Designing a nanobody against a DUF721 domain-containing protein

The surface covered by this nanobody is a mostly helical patch on a DUF721 domain-containing protein from an Omnitrophica bacterium. Every statement about binding here came from a computed assessment of a predicted structure, and nothing was measured.

Target sequence: MTRKKQTKRPEYIKDIVDKVINRLENKGPGKKEKILIAWQKTAGLKAASHSRPVGIKRKVLTIEVDSSTWIYSLSMKKREALTSLQKELKEEGIKDIRFRMGDIT

Starting nanobody: QVQLVESGGGLVQAGGSLKVSCAASGRTFSIYRMAWFRQAPGKEREFVSGINSDGYTAYADSVKGRFTISRDNTKNTVSLQMDSLKPEDTAVYYCAAERPYRGGYDLGFLFDYWGQGTQVTVSS

This is the structural model for those sequences.
Amino acid sequence: MTRKKQTKRPEYIKDIVDKVINRLENKGPGKKEKILIAWQKTAGLKAASHSRPVGIKRKVLTIEVDSSTWIYSLSMKKREALTSLQKELKEEGIKDIRFRMGDIT
Amino acid sequence: QVQLVESGGGLVQAGGSLKVSCAASGRTFSIYRMAWFRQAPGKEREFVSGINSDGYTAYADSVKGRFTISRDNTKNTVSLQMDSLKPEDTAVYYCAAERPYRGGYDLGFLFDYWGQGTQVTVSS
Repeated sequence: MTRKKQTKRPEYIKDIVDKVINRLENKGPGKKEKILIAWQKTAGLKAASHSRPVGIKRKVLTIEVDSSTWIYSLSMKKREALTSLQKELKEEGIKDIRFRMGDIT
Repeated sequence: QVQLVESGGGLVQAGGSLKVSCAASGRTFSIYRMAWFRQAPGKEREFVSGINSDGYTAYADSVKGRFTISRDNTKNTVSLQMDSLKPEDTAVYYCAAERPYRGGYDLGFLFDYWGQGTQVTVSS
């Protein structure tokens, strides 16, 4: 083993990892991450802990929810949620939200 | 404080219609979200229908197209017209009220006030 490979490996690997992390951070969040952040901001801490976005199809955002009580709670407040999501995800042009039962773990 | 009293329950044959009403007392009925829940024996209480202060309505999938919720802010009442009734609609129906969402970071329901319930029985 050359000592320069052993000695340089920790510093070299750290530099590579730092450059990869910086590249990912400079590209910003992906589409799925942007949707999750927008949902969390819209729904709030408690509601978001009982739900998760699945995706957008045909301008409808689907949210999986872990109980029927939460589904109807969120459905009663769909107008407020949709207004917020349309601002946060302007380029997606969503027109509606669909809530369904699912395992969100 | 808000007090809620349901009325209009009874026995009806399958395919029939019934209207239940909820009279509310209290200062600011017009700002409350109102809802109907029901509970059949041995089952959890479940949401049936709701109506916001601005008139926006929601329905459980099992009652869409058959039930109609309405409110009258001058009479402080909320009503549920139930058409095409089925035996599985048999339950105690509860009126509930929630103060409007006030800018917290959560969309969850917090129904603070409940009526005593009215029995609806649908026979085959």

Residues are numbered sequentially along each chain, not by an antibody scheme, and belong to the nanobody unless marked as the target's. Each variant was made from the working design, meaning the best so far, and compared with it. The starting nanobody could not be placed on the target with confidence.

Variant 1. This had valine in place of Tyr56 in CDR2 and arginine in place of Pro100 in CDR3, neither of which had assignable contacts. The result was a looser predicted binder than the starting design. Its placement was also uncertain, so the contacts offered no explanation.

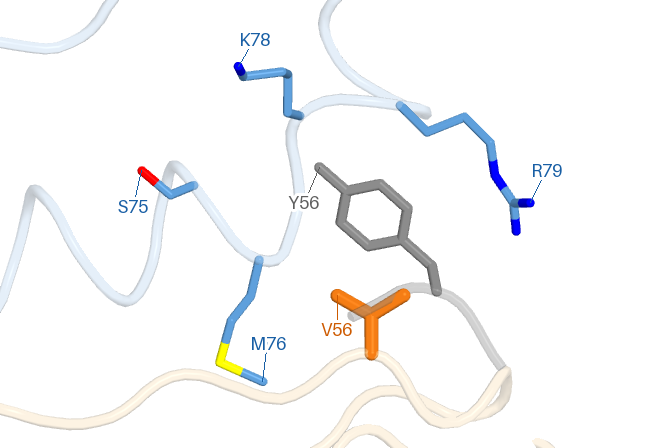
Valine in place of Tyr56, with target Ser75, Met76 and Arg79 (old side chain gray, new one orange, target residues blue). Throughout, dashed lines are the polar contacts of just the one model drawn; only those that persist from model to model count as bonds in the text.

Variant 2. In CDR3, valine went in place of Asp106 and tryptophan in place of Phe109, again with no known contacts beforehand. Following these mutations, predicted binding was reduced. No reliable pose emerged to show why, and the starting design stayed.

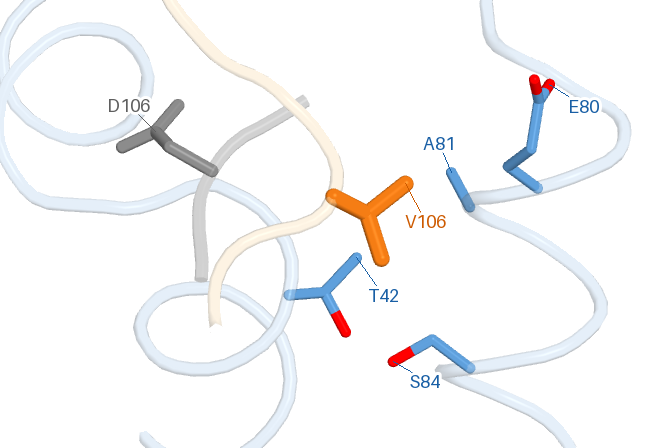
Valine in place of Asp106, with target Thr42, Glu80 and Ala81, the old binder laid onto the new pose.

Variant 3. This had methionine in place of Arg33 in CDR1 and leucine in place of Tyr59 in CDR2, both previously without defined partners. With these installed, the nanobody was predicted to be a superior binder, and it became the working design. A credible pose appeared, with Met33 against target Met76 and Leu59 grazing target Tyr72. A flexible, nonpolar side chain plausibly suited that methionine better than a charged one, though either mutation could have been responsible.

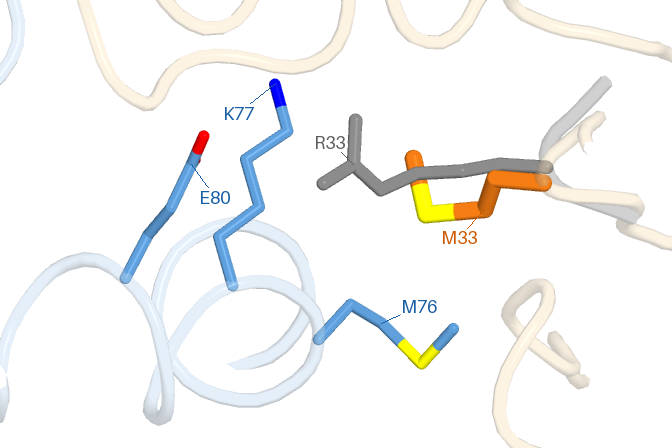
Methionine in place of Arg33, with target Met76, Lys77 and Glu80.

Variant 4. Isoleucine went in place of Met33, which lay against target Met76, and valine in place of Tyr56, which rested on target Ser75 and Met76. Relative to the working design, these made a roughly equivalent predicted binder, and they were not kept. Ile33 leaned on target Lys77 instead, while Val56 only brushed target Met76. The tyrosine ring seemed dispensable.

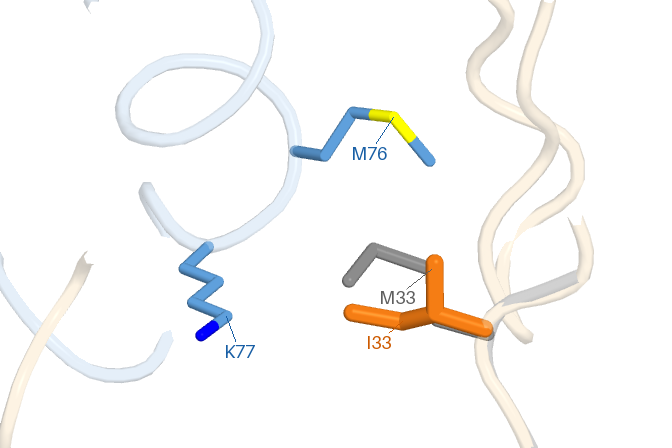
Isoleucine in place of Met33, with target Met76 and Lys77, the old binder laid onto the new pose.

Variant 5. This had valine in place of Leu59, which grazed target Tyr72, and asparagine in place of Leu107. That CDR3 leucine nestled among target Thr42, Ala43, Leu74 and Lys77, its backbone hydrogen-bonding to target Ala43 and Ser73. With both applied, binding was expected to weaken, and the pose became uncertain. A polar amide in that largely nonpolar pocket was the likelier cause.

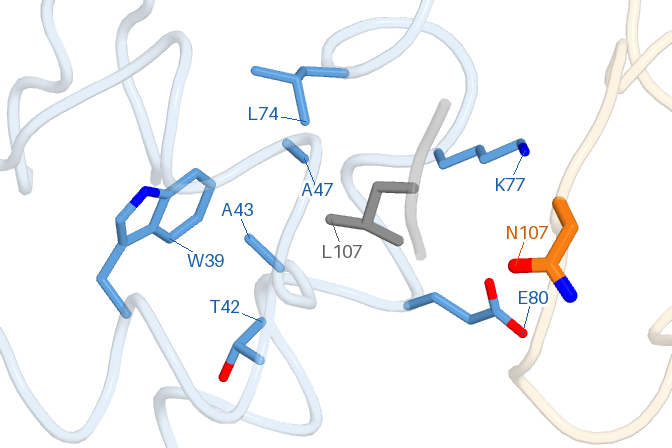
Asparagine in place of Leu107, with target Trp39, Ala43 and Leu74, the variant laid onto the earlier pose.

Variant 6. Serine went in place of Tyr56, which rested on target Ser75 and Met76, and phenylalanine in place of the pocket residue Leu107. The outcome was a looser predicted binder, with no dependable pose. Serine may have offered target Met76 too little nonpolar surface, or the ring may have fitted awkwardly.

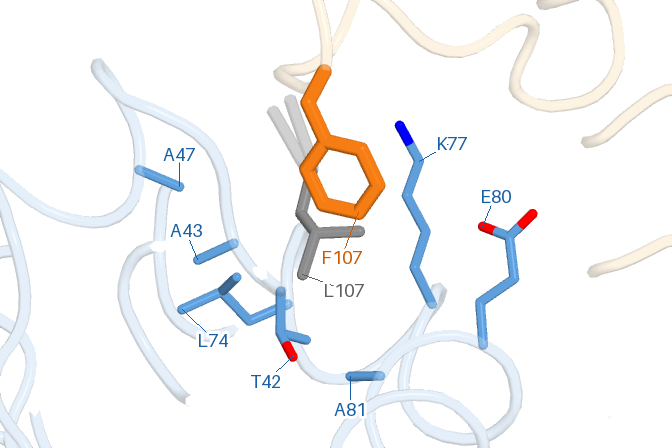
Phenylalanine in place of Leu107, with target Ala43, Leu74 and Lys77, the variant laid onto the earlier pose.

Variant 7. This paired phenylalanine in place of Leu107 with glutamate in place of Asp106. The aspartate lay against target Gly44 and Lys46 and hydrogen-bonded to the backbone of target Leu45, Lys46 and Ala47. Following these mutations, predicted binding was essentially unaltered, and the working design stayed. Phe107 sat against target Leu74, Lys77 and Ala81, Glu106 merely brushed target Lys77, and Phe109 lost a backbone hydrogen bond to target Ser73. The pocket could apparently accept a ring, which cast some suspicion on the serine in variant 6.

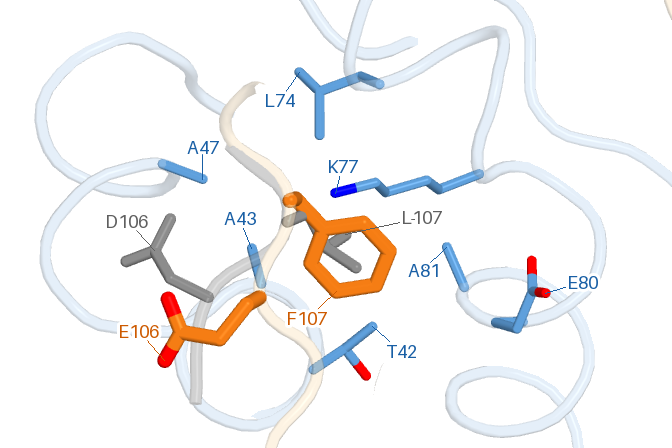
Phenylalanine in place of Leu107 and glutamate in place of Asp106, with target Ala43, Leu74, Lys77 and Ala81.

Variant 8. Histidine went in place of Tyr105, which skimmed target Ala43 and Gly44, and glutamine in place of Asp106, with its bonds to the target backbone. With these installed, the model gave a comparable binder, which was not adopted. Gln106 only grazed target Thr42, Ala43 and Gly44, and Leu107 and Phe109 lost their backbone bonds to target Ser73. His105 made a backbone-to-backbone hydrogen bond with target Gly44, perhaps offsetting those losses.

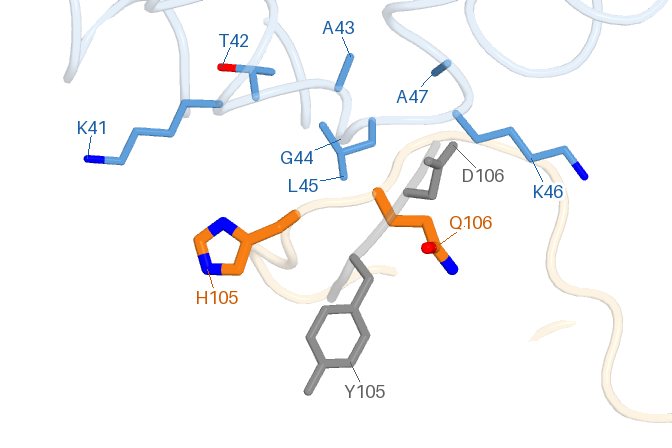
Glutamine in place of Asp106 and histidine in place of Tyr105, with target Thr42 through Ala47.

Variant 9. This had valine in place of Tyr56, which rested on target Ser75 and Met76, and glutamate in place of Leu110, a CDR3 residue with no persistent contact. Relative to the working design, these made a better predicted binder, and both were carried forward. Val56 brushed target Met76, Glu110 found no steady partner, and Met33 now also reached target Lys77. The added negative charge might have suited this lysine-bearing surface, but the contacts did not clearly explain the gain.

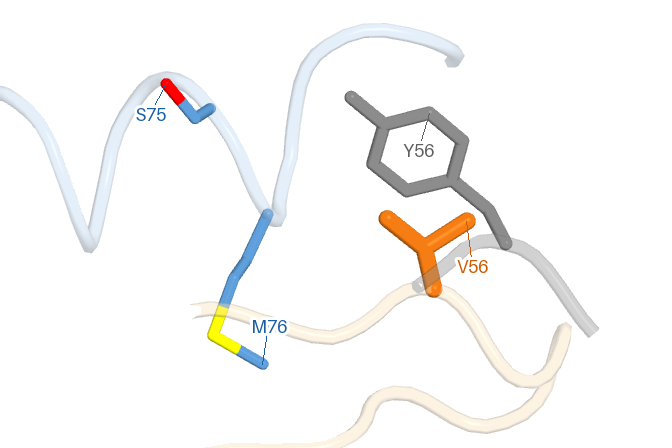
Valine in place of Tyr56, with target Ser75 and Met76.

Variant 10. Isoleucine went in place of Met33, now against target Met76 and Lys77, and arginine in place of Ser53, a CDR2 residue without a steady partner. With both applied, predicted binding was about maintained, and the working design stayed. Ile33 kept the same contacts, suggesting that either nonpolar side chain would serve. Arg53 came near the like charge of target Arg79, at no evident net cost.

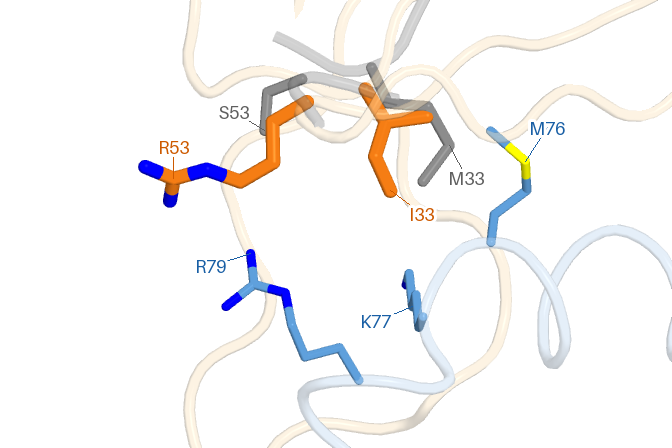
Isoleucine in place of Met33 and arginine in place of Ser53, with target Met76, Lys77 and Arg79.

Variant 11. This had alanine in place of Leu107 and serine in place of Asp112 in CDR3. The leucine still filled its pocket, its backbone now bonding to target Ala43 and Lys77, while the aspartate made no lasting contact. The result was a far looser predicted binder that could not be placed confidently. Alanine probably left the pocket underfilled, although the lost charge may have contributed.

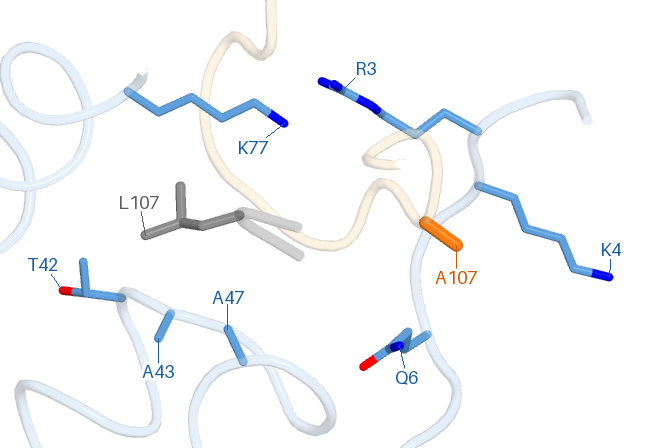
Alanine in place of Leu107, with target Thr42, Ala43 and Lys77, the variant laid onto the earlier pose.

Variant 12. Valine went in place of the pocket residue Leu107, and tyrosine in place of Phe111, which had no steady contact. Following these mutations, predicted binding was greatly reduced, and no reliable pose remained. Valine is shorter than leucine and branches next to the backbone, so it may not have reached far enough in.

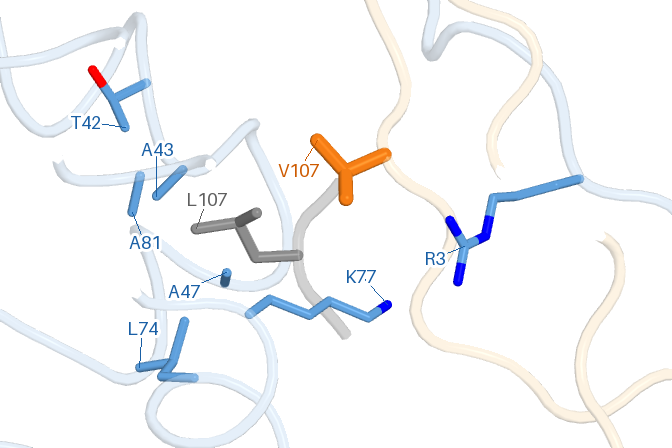
Valine in place of Leu107, with target Ala43, Leu74 and Lys77, the variant laid onto the earlier pose.

Variant 13. This had glutamine in place of Glu98, a CDR3 residue salt-bridged to target Lys77, and leucine in place of Asp106, which bonded to the backbone of target Leu45 through Ala47. With these installed, the nanobody was predicted to be a much inferior binder, with an uncertain pose. Glutamine cannot form a salt bridge, and leucine's side chain cannot hydrogen-bond. Since variants 7 and 8 had tolerated losing the aspartate's bonds, the salt bridge was perhaps the greater loss.

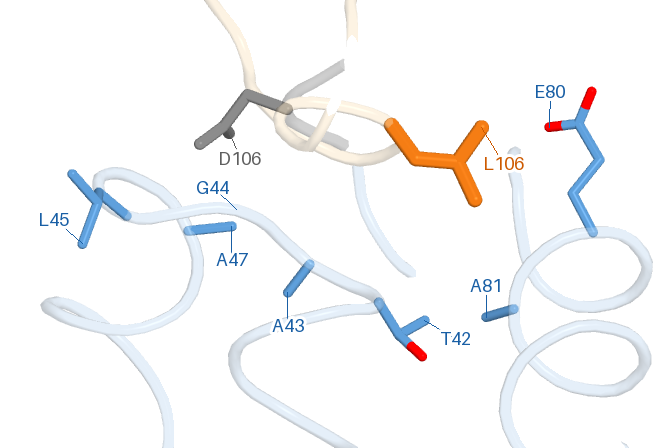
Leucine in place of Asp106, with target Gly44, Leu45 and Ala47.

Variant 14. Histidine went in place of Tyr101, which lay against target Glu80, and tryptophan in place of Phe111, which had no steady partner. Relative to the working design, these made a far poorer predicted binder. The pose shifted, leaving His101 without lasting contact and Trp111 grazing target Ser73. Leu107 reached target Ala81, but Asp106 lost its hold on target Leu45 and Lys46. Either the smaller ring or the larger one could have unsettled CDR3.

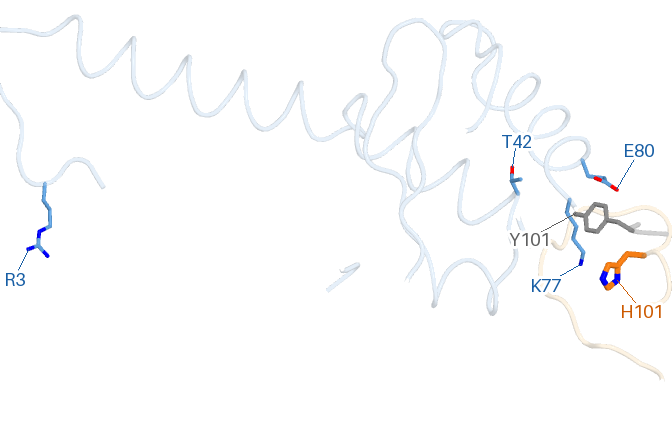
Histidine in place of Tyr101, with target Thr42, Lys77 and Glu80.

Variant 15. This had aspartate in place of Glu98, the partner of target Lys77, and tyrosine in place of Phe109, which sat against target Tyr72, Ser73 and Met76. With both applied, binding was expected to fall sharply, and the pose was no longer trustworthy. The shorter acid may have missed the lysine, or the added hydroxyl may have lacked room.

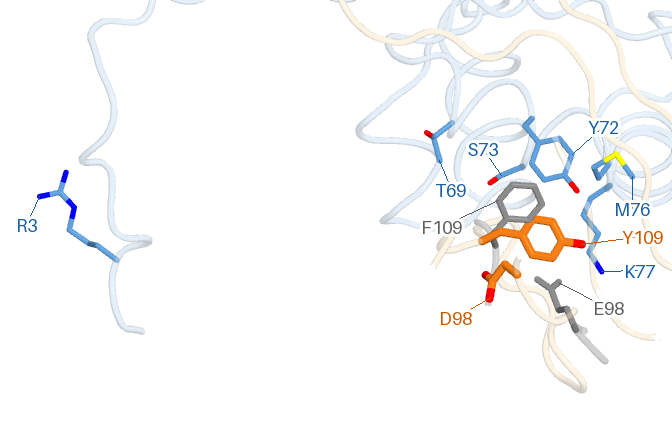
Tyrosine in place of Phe109 and aspartate in place of Glu98, with target Tyr72, Ser73, Met76 and Lys77.

Variant 16. Asparagine went in place of Gly50, a CDR2 residue that skimmed target Met76, and isoleucine in place of Leu107 in the pocket. The outcome was a far looser predicted binder without a convincing pose. Isoleucine matches leucine in size but branches like valine, so shape may have mattered. Asparagine could equally have crowded target Met76.

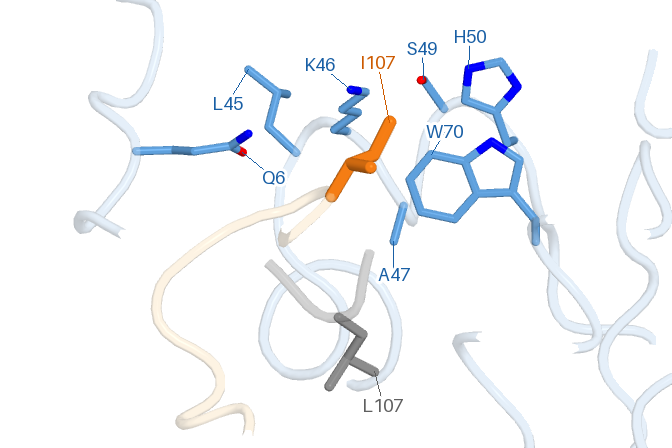
Isoleucine in place of Leu107, with target Leu45, Ala47 and Trp70, the variant laid onto the earlier pose.

Variant 17. This had phenylalanine in place of Tyr105, which grazed target Thr42 and Ala43, and alanine in place of Glu110, which had no steady contact. Following these mutations, predicted binding was about the same, and neither was kept. Phe105 brushed the same residues plus target Gly44, and Ala110 remained unengaged. Neither the hydroxyl nor the charge seemed essential, which weakened the electrostatic explanation for variant 9.

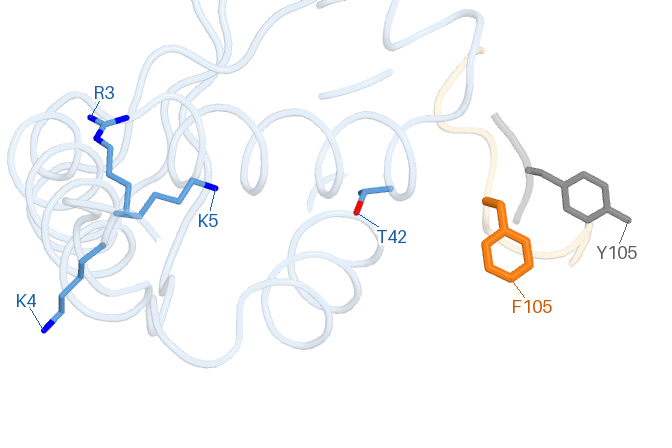
Phenylalanine in place of Tyr105, with target Arg3, Lys4, Lys5 and Thr42.

Variant 18. In CDR3, arginine went in place of Pro100 and proline in place of Gly103, neither of which had a lasting contact. With these installed, the nanobody was predicted to be a far superior binder, and it became the working design. Arg100 formed a salt bridge with target Glu80, despite lying near target Arg79. Tyr101 gained contact with target Lys77 and Leu107 with target Ala81. Against that, Met33's contact and Leu107's backbone bond with target Lys77 were lost, and Asp54 came near the like charge of target Glu80. The salt bridge plausibly helped, and Pro103, with no steady contact, may have stiffened the loop, but their effects were not separated. Arg100 had also appeared in variant 1, so its value probably depended on the surrounding sequence.

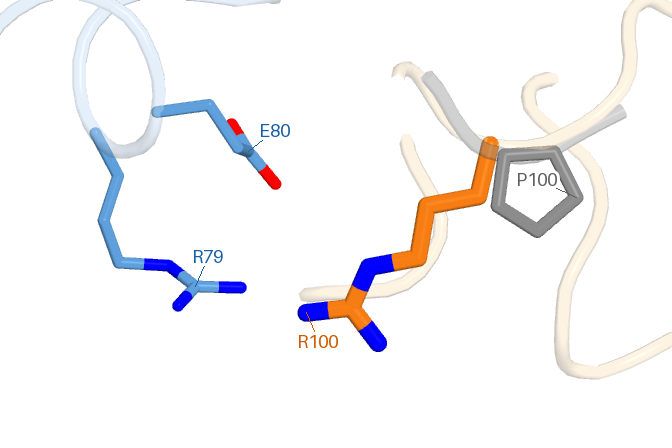
Arginine in place of Pro100, with target Arg79 and Glu80.

Variant 18 was the best design overall, carrying Met33, Val56, Leu59, Arg100, Pro103 and Glu110. It was predicted to bind far better than the starting nanobody, although confidence in its interface was only moderate.

Final nanobody: QVQLVESGGGLVQAGGSLKVSCAASGRTFSIYMMAWFRQAPGKEREFVSGINSDGVTALADSVKGRFTISRDNTKNTVSLQMDSLKPEDTAVYYCAAERRYRPGYDLGFEFDYWGQGTQVTVSS

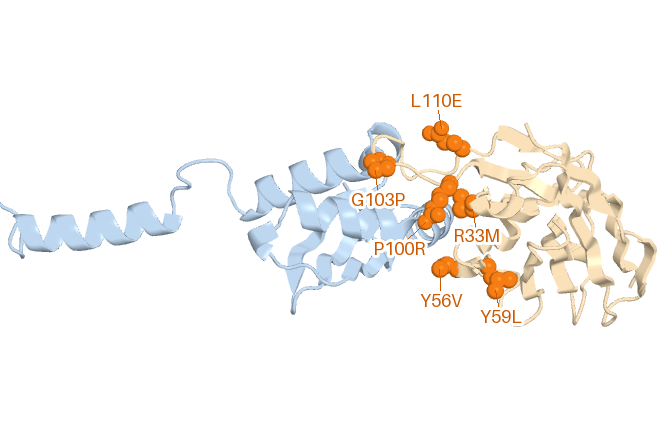
The whole final complex, with the target pale blue, the nanobody pale orange and the side chains that differ from the start as orange spheres.

For this target, the predictions favored a substantial hydrophobic side chain at position 107, in the pocket formed by target Trp39, Thr42, Ala43, Leu74, Lys77 and Ala81. Leucine served best, and phenylalanine was tolerated in one pairing. They also favored nonpolar cover for target Met76 and Tyr72, supplied by Phe109, Met33 (or isoleucine) and Ala58, together with framework Phe47 and Ala60.

Around that core, the favored design matched charges: Glu98 with target Lys77, Arg100 with target Glu80, and Asp54 with target Arg79. Tyr101 lay against target Lys77 and Glu80. Asp106 bonded to the backbone of target Leu45 through Ala47, and the polar glutamate and glutamine were tolerated there, whereas valine and leucine appeared only in weaker predicted binders.

The predictions argued against small, polar or beta-branched residues at 107, neutralizing or shortening Glu98, and replacing Tyr101 or Phe109. Because every mutation came with a partner, these are patterns rather than isolated effects.